# Shaping a nanobody against a DUF3060 protein

A methionine sits on one strand of the DUF3060 domain-containing protein from Roseateles, its flexible, oily side chain just two positions from a charged glutamate. This protein was the target for a nanobody altered in steps, each made on the best design so far, the current lead. All structures and outcomes came from computation, and none was measured in an assay.

Target sequence: MICTIAIAALPLSVHAQPKGVGAIEVNDKVISISGNGHQRTFPCNGRKLEVMGSDHVVTTTGECSHVDVSGANNTVNTAIQAKGVLEVAGANQKVNWKAAGEIRQEISGSDHRIVRVP

Starting nanobody: QVKLQESGGGLVQPGESLTLSCAVSVRGSSISAMGWYRQAPGKQREMVASITSGGITDYLDSVKGRFTVSRDNTKNTVKLQMNSLKPEDTAIYYCNADIYPDGSEIRYWGQGTQVTVSS

Predicted structure:
Amino acid sequence: MICTIAIAALPLSVHAQPKGVGAIEVNDKVISISGNGHQRTFPCNGRKLEVMGSDHVVTTTGECSHVDVSGANNTVNTAIQAKGVLEVAGANQKVNWKAAGEIRQEISGSDHRIVRVP
Amino acid sequence: QVKLQESGGGLVQPGESLTLSCAVSVRGSSISAMGWYRQAPGKQREMVASITSGGITDYLDSVKGRFTVSRDNTKNTVKLQMNSLKPEDTAIYYCNADIYPDGSEIRYWGQGTQVTVSS
Repeated sequence: MICTIAIAALPLSVHAQPKGVGAIEVNDKVISISGNGHQRTFPCNGRKLEVMGSDHVVTTTGECSHVDVSGANNTVNTAIQAKGVLEVAGANQKVNWKAAGEIRQEISGSDHRIVRVP
Repeated sequence: QVKLQESGGGLVQPGESLTLSCAVSVRGSSISAMGWYRQAPGKQREMVASITSGGITDYLDSVKGRFTVSRDNTKNTVKLQMNSLKPEDTAIYYCNADIYPDGSEIRYWGQGTQVTVSS
């Protein structure tokens, strides 16, 4: 007689996100995140996204005209308009980006993972 | 991955020369353009010199005749020979390498090297 007990269920509840510190500025031209450890989602709506500081996780919906990621250890998941711009600087930035057309990238610093996704 | 290492900056007197060098490590891609930009305190970064893989050069007007850009396509090295240096040439100098994989433009930047021309 074989009795197997499987404890299968991962919790379906949303994990509480750590609270970030630092300024978040959102207006009709820019979404600007600074400081440390923000985990946020924004509709970009053709604006500029600026991610500065460290350890942020930022996701956008819609398309950004310009994405600028600086500082360290930030993760950004975003879509960029055709002929838009992606700037990545600092250290250990992880950027997953998509676009319907060609963009321009300007990259400095070290240890980044910048990947175009479908 | 693409890595850029700049060298050759320093402190010099007006009228002296410096040679900046930038070695670019790249896998599987050819570099279409290389060049040098500079940024002085309180100013925007500006193009100083550029050179294509075919040897076509372009220069900032204020450095024409004094600066010469060259590249070695085998070693992926770009150099800037800076002669007759003036105090207004004082800046952090950045090299760039431009790559066009799959039709997208990617410009890679070095960390910069300081050039100081003291009067």

Residues are numbered sequentially along each chain, not by an antibody scheme.

## The CDR3 loop and its neighbours

Step 1. The P101→S/G103→Y/S104→A variant was predicted to bind better and became the current lead. The starting nanobody had no reliable placement on the target. Now binder Y103 hydrogen-bonded backbone to backbone with target I103 and rested against target R116, while binder A104 lay against target I103 and Q105. Binder S101 had no lasting partner. Removing a proline and a glycine may have favored an extended loop suited to backbone pairing, but no single change could be credited.

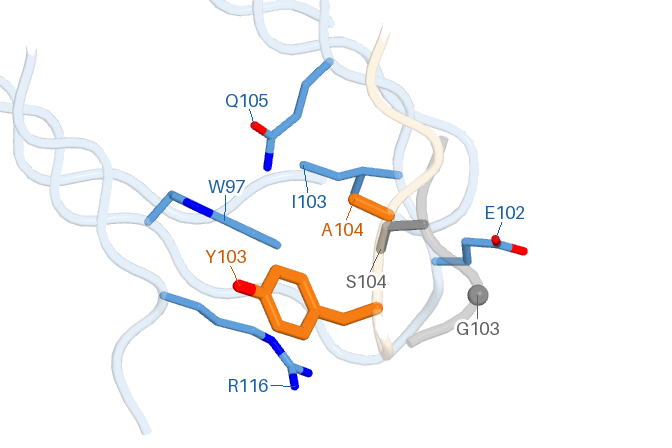
G103→Y/S104→A near target I103, Q105 and R116, with the old binder overlaid on the new pose, old side chains gray, new ones orange and target residues blue. These views use one predicted model apiece and draw its polar contacts as dashes; the text goes by what most predictions agree on, which may be fewer bonds.

Step 2. Following A104→Y/I106→F/Y108→S, predicted binding was greatly reduced, and the lead stood. Binder A104, I106 and Y108 had lain along target I103, Q105 and I107, but the variant could not be placed with any certainty. Aromatic rings at 104 and 106 may have crowded this surface, while serine at 108 offered little to replace the tyrosine.

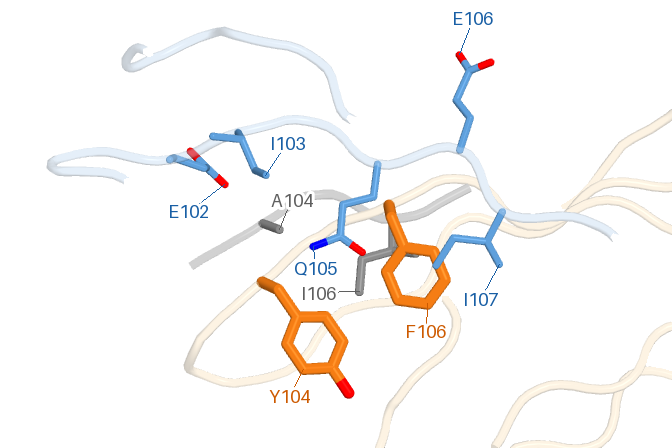
I106→F/A104→Y, overlaid on the earlier pose beside target I103, Q105 and I107.

Step 3. With A33→S/Y100→R/E105→Y, the binder was predicted to hold the target more firmly, and all three changes were carried forward. The pose shifted. Binder E105 had paired its backbone with target I103 and Q105, and binder Y100 had grazed target E102. None of the new residues, including S33 in CDR1, made a consistent contact, so the contacts did not explain the gain.

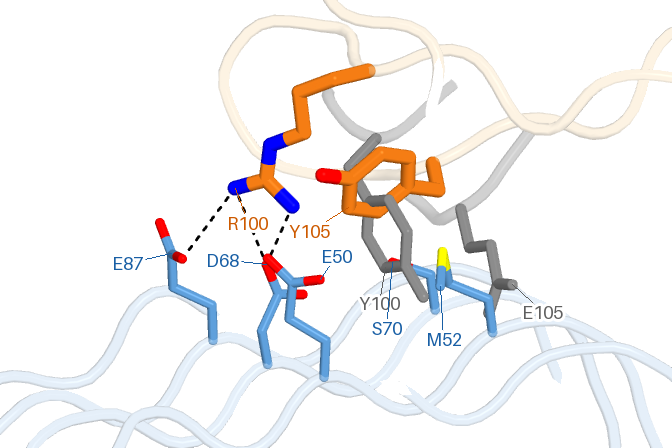
E105→Y/Y100→R near target E50, M52, D68 and E87, with the old binder overlaid on the new pose.

Step 4. The R100→P/Y105→S variant was predicted to bind far worse and was dropped. Neither binder residue had held a fixed partner, yet replacing them left no dependable pose. Proline may have constrained CDR3 awkwardly, or the charge and ring may have mattered in ways the contacts did not show.

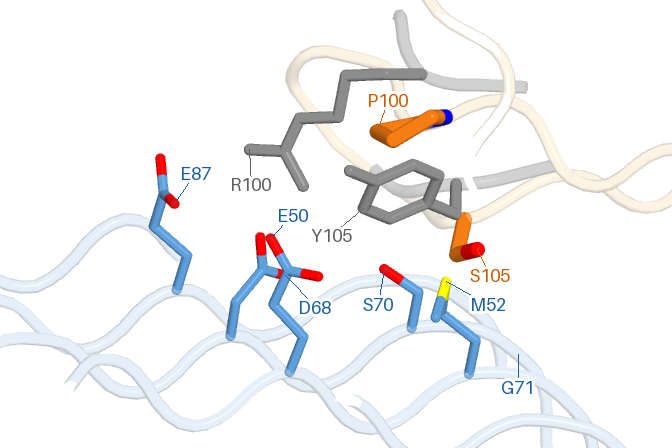
Y105→S/R100→P, overlaid on the earlier pose near target E50, M52, D68 and E87.

## CDR2 and the middle of CDR3

Step 5. Following I56→M/D58→Y/Y103→R, computed binding fell sharply, and the changes were discarded. The three binder positions had lacked persistent contacts in the current lead, and the variant had no clear placement, leaving the cause unresolved.

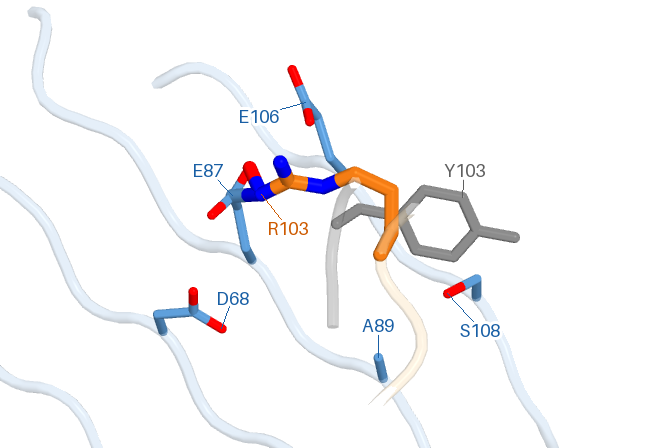
Y103→R beside target D68, E87, A89 and E106.

Step 6. With I56→S/D102→Q, the modelled hold on the target was far firmer, and this design became the current lead. Binder I56 had found no regular partner, whereas S56 hydrogen-bonded to target E25. A small hydroxyl suits a carboxylate better than a branched hydrocarbon does. Elsewhere, binder S50 settled against target A23, binder T52 met target I24, and binder D61 formed a salt bridge with target K19.

Binder position 102 had no stable contact before or after. Even so, removing its negative charge may have helped CDR3 approach an acidic surface, so the serine could not take sole credit.

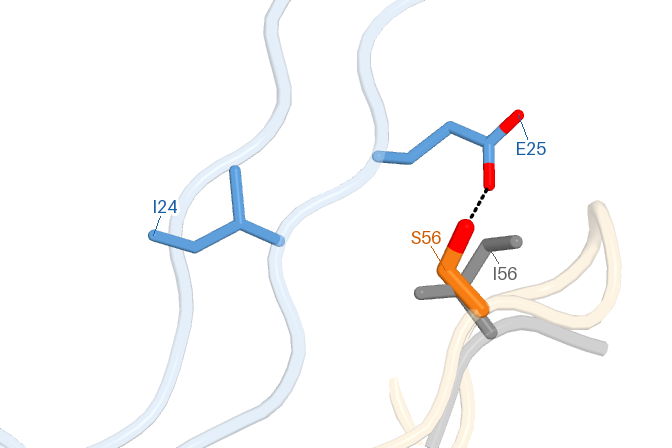
I56→S beside target I24 and E25.

## The three loops and the target's strands

Step 7. The S32→M/G54→E/Y105→F variant brought no clear gain or loss in predicted binding, and the lead was retained. In that lead, binder S32 touched target M52 and binder G54 brushed target E25. Binder Y105 lay against target E50 and M52, hydrogen-bonded to E50, and made a backbone hydrogen bond with target S70. Tyrosine suits such a mixed patch, offering a ring to methionine and a hydroxyl to glutamate.

The variant adopted a different pose. Binder M32 and E54 had no lasting partners, while F105 paired its backbone with target I103 and Q105 and leaned on target R104. Because the arrangement differed, the tie did not show that the hydroxyl was dispensable in the lead's pose.

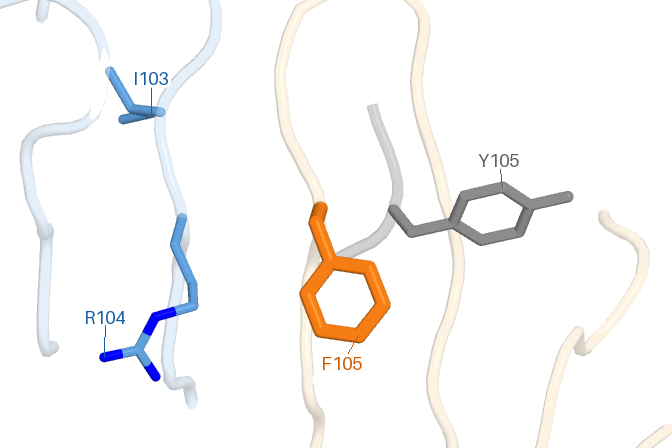
Y105→F near target I103 and R104, with the old binder overlaid on the new pose.

Step 8. Following S32→L/Y103→H/A104→Y, predicted binding was much weaker, and the variant was set aside. Locally, little looked amiss. Binder L32 still met target M52, binder H103 traded the tyrosine's packing against target E106 for a hydrogen bond to target E87, and binder Y104 rested on target A89, which alanine had only skimmed. However, binder T52 lost its contact with target I24. Extra bulk in CDR3 may have nudged CDR2 out of position, a cost invisible at the changed residues themselves.

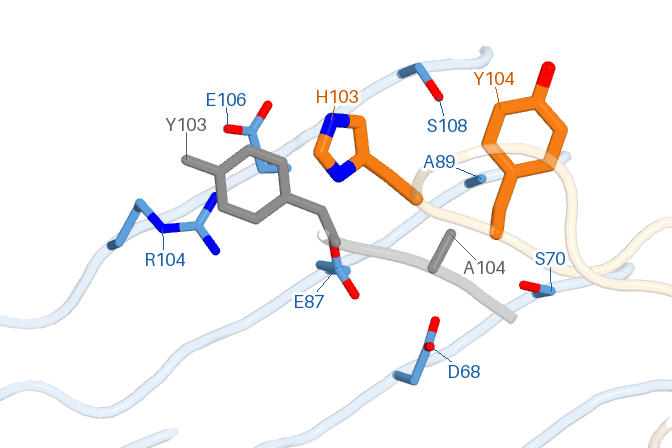
Y103→H/A104→Y among target S70, E87, A89 and E106.

Step 9. With S32→R/T52→S/R100→Y, the binder was expected to hold far less firmly, and the lead stayed. No convincing pose remained. Binder R100 had formed salt bridges with target D68 and E87, despite the like charge of target K48 nearby, and neutral tyrosine could not reproduce them. Binder T52 had fitted against target A23, I24 and E25 and hydrogen-bonded to E25; serine kept the hydroxyl but lacked the methyl group. Arginine at binder 32 also put a large, charged group where serine had met target M52. Any of these could have contributed.

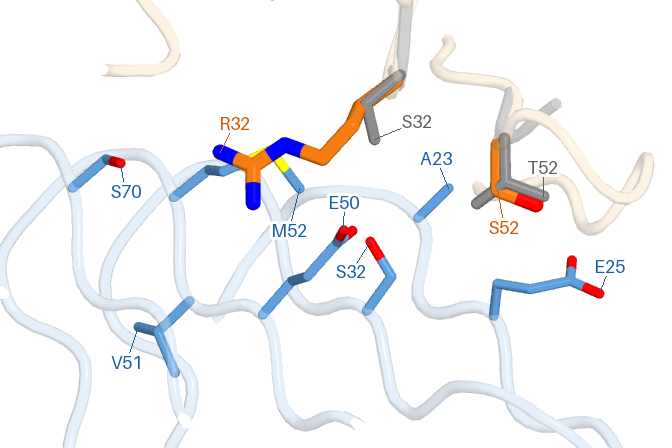
T52→S/S32→R, overlaid on the earlier pose near target A23, E25, E50 and M52.

## CDR2 and the far end of CDR3

Step 10. The I51→V/D58→L/R107→S variant bound far worse in the prediction and was dropped, with no trustworthy pose. Binder D58 had hydrogen-bonded to the backbone of target G22 and nestled against G22 and A23. Leucine is similar in size, but its side chain cannot make that bond. Binder I51 had only grazed target A23, as binder R107 had target G35 and N36, making the lost aspartate a plausible but unproven cause.

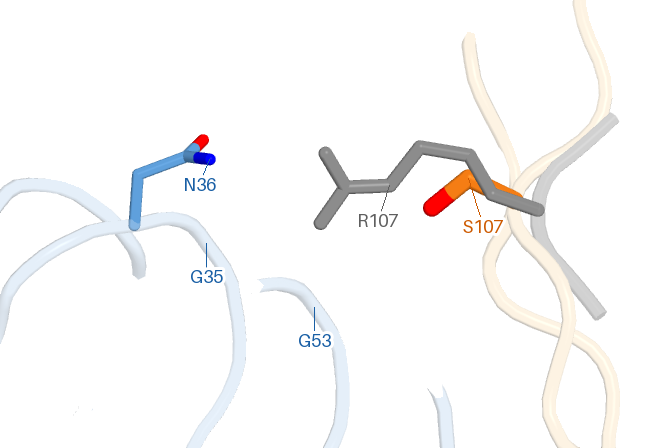
R107→S, overlaid on the earlier pose beside target G35, N36 and G53.

Step 11. Following S32→D/S56→F/R107→P, modelled binding was greatly reduced, and none of the changes was kept. The pose shifted, and the new residues found no consistent partners. The hydrogen bond from binder S56 to target E25 disappeared, as did packing by binder S32, T52, D58 and Y103 against target M52, I24, A23 and E106, respectively. Phenylalanine offered no hydroxyl, aspartate may have been repelled by the acidic surface, and proline may have distorted CDR3.

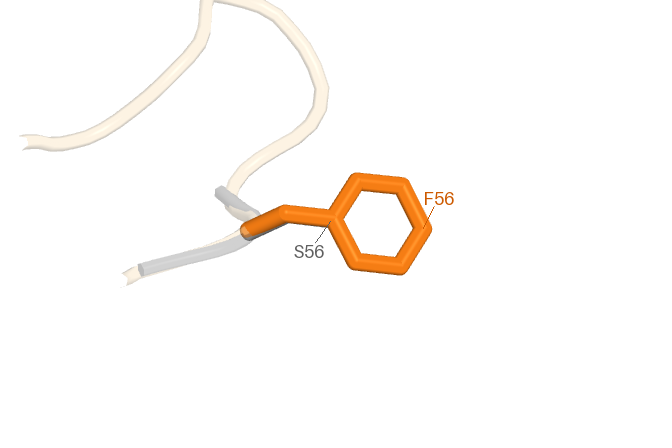
S56→F, with the old binder overlaid on the new pose and no target residue near enough to draw.

Step 12. With G55→K/Y105→R, the predicted hold was less firm, and the lead was unchanged. In a different pose, binder K55 lacked glycine's light contact with target E25. Binder R105 left the tyrosine's site at target E50 and M52, forming a salt bridge with target E102 and backbone hydrogen bonds with target I103 and Q105. Glutamate, phenylalanine and arginine at binder 105 had now all paired with that same stretch, suggesting that tyrosine helped select the methionine patch instead.

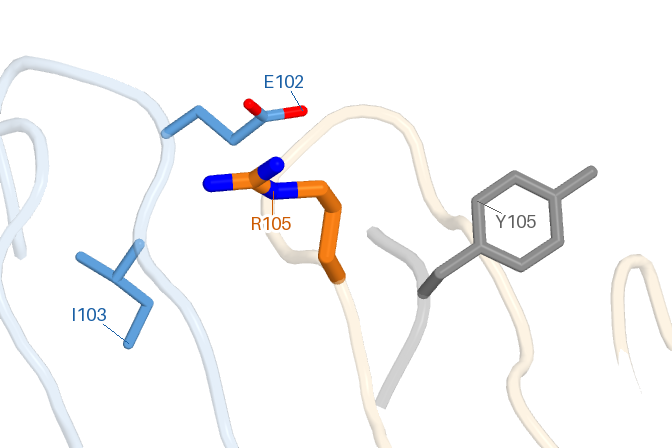
Y105→R near target E102 and I103, with the old binder overlaid on the new pose.

Step 13. The G55→R/A104→S/R107→N variant was a keeper, predicted to bind better, and became the current lead. Binder R55 only brushed target E25, as glycine had. Binder S104, a return to the starting residue, kept faint contact with target S70 and A89 and also reached target D68. Binder N107 gave up arginine's marginal contact with target G35 and N36. A positive charge near E25 and a hydroxyl near D68 may have helped, but such small differences did not clearly account for the gain.

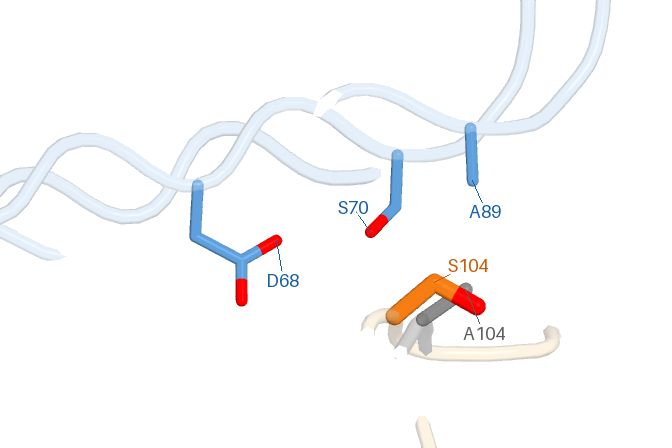
A104→S beside target D68, S70 and A89.

## Around binder positions 100 and 58

Step 14. Following R100→Y/Y103→H, predicted binding dropped steeply, and the lead was retained. Binder R100 had bridged to target D68 and E87, while binder Y103 had lain across target E87 and E106. The variant had no settled pose. As in step 9, losing the positive charge was a likely contributor, although the smaller ring at 103 had also featured in the loss at step 8.

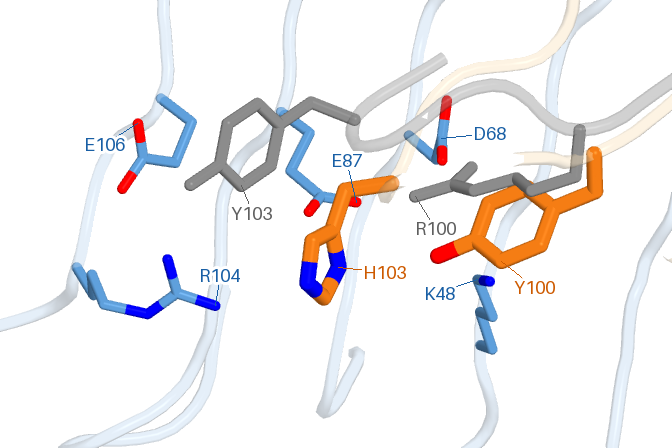
Y103→H/R100→Y, overlaid on the earlier pose near target K48, D68, E87 and E106.

Step 15. With S33→T/D58→Y/R100→N, the computed hold was far looser, and the variant, lacking a reliable pose, was discarded. Binder S33 had hydrogen-bonded to target S34, and threonine's extra methyl may have disturbed that geometry. Tyrosine at binder 58 may have been too bulky for the aspartate's place against target G22. Asparagine at binder 100, short and neutral, could not sustain the salt bridges to target D68 and E87.

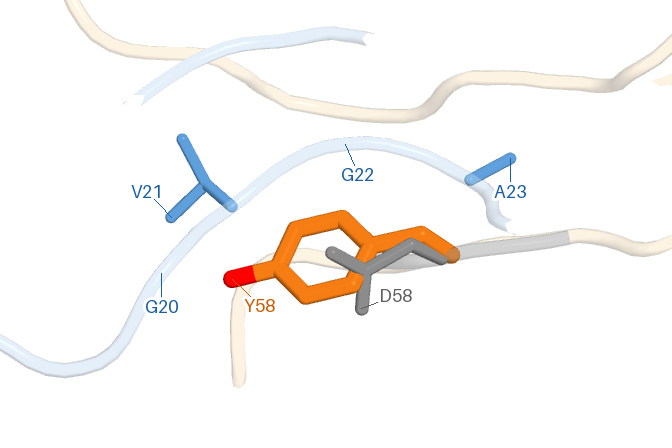
D58→Y, overlaid on the earlier pose beside target G20, V21, G22 and A23.

Step 16. The S50→G/D58→N/S104→L variant was predicted to bind far worse and was dropped, its placement unresolved. Binder S50 had sat against target G22 and A23 and hydrogen-bonded to the A23 backbone, and glycine removed that side chain entirely. Asparagine altered the charge and hydrogen-bonding pattern of binder 58 beside target G22. Leucine at binder 104 may have crowded target D68, S70 and A89, which serine had only skimmed. These effects could not be separated.

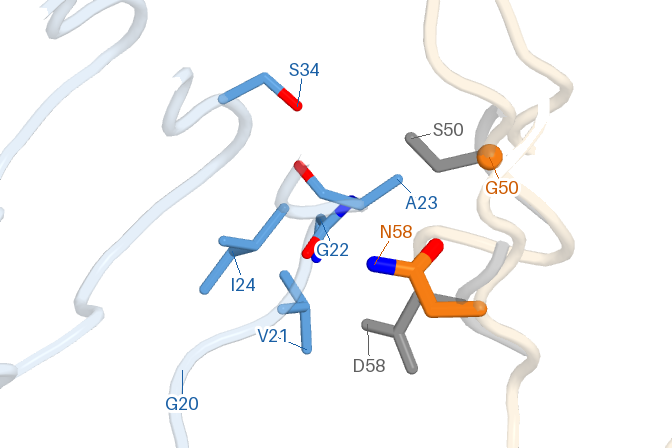
D58→N/S50→G, overlaid on the earlier pose near target V21, G22, A23 and I24.

## The whole interface

The design from step 13 was the best overall, with a well-defined modelled interface and far better predicted binding than the start. It accumulated the changes of steps 1, 3, 6 and 13.

Final nanobody: QVKLQESGGGLVQPGESLTLSCAVSVRGSSISSMGWYRQAPGKQREMVASITSGRSTDYLDSVKGRFTVSRDNTKNTVKLQMNSLKPEDTAIYYCNADIRSQYSYINYWGQGTQVTVSS

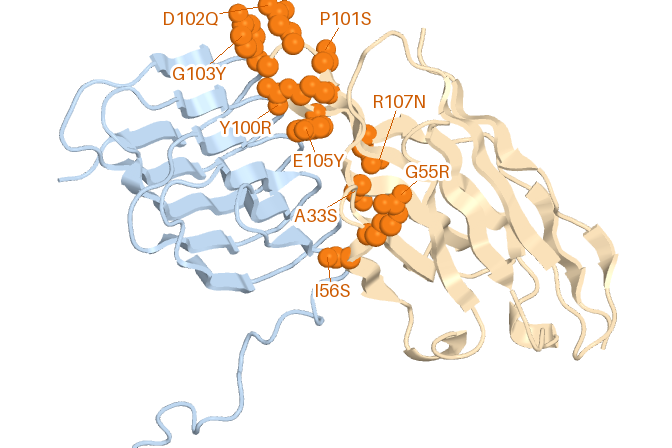
The final complex, with the target pale blue, the binder pale orange and side chains that differ from the start as orange spheres.

Along target V21 to E25, the predictions favored compact, polar CDR2 side chains: binder S50 and D58 bonding to the target's loop backbone, and binder T52 and S56 bonding to target E25. Framework M47 of the binder added hydrophobic packing against target V21. In CDR1 they favored serines, with binder S32 and S33 hydrogen-bonding to target S32 and S34, respectively.

Across the strands, they favored a tyrosine at binder 105 for target E50 and M52, with binder S32 and D98 also resting on that methionine. They also favored a long, positive side chain at binder 100 for target D68 and E87, and a tyrosine at binder 103 over target E87 and E106.

The predictions disfavored variants with bulky residues at binder 56 or 104, a neutral residue in place of R100, or replacements for D58 or Y103. Because every step combined changes, each of these preferences remained an inference about a position rather than an isolated test of it.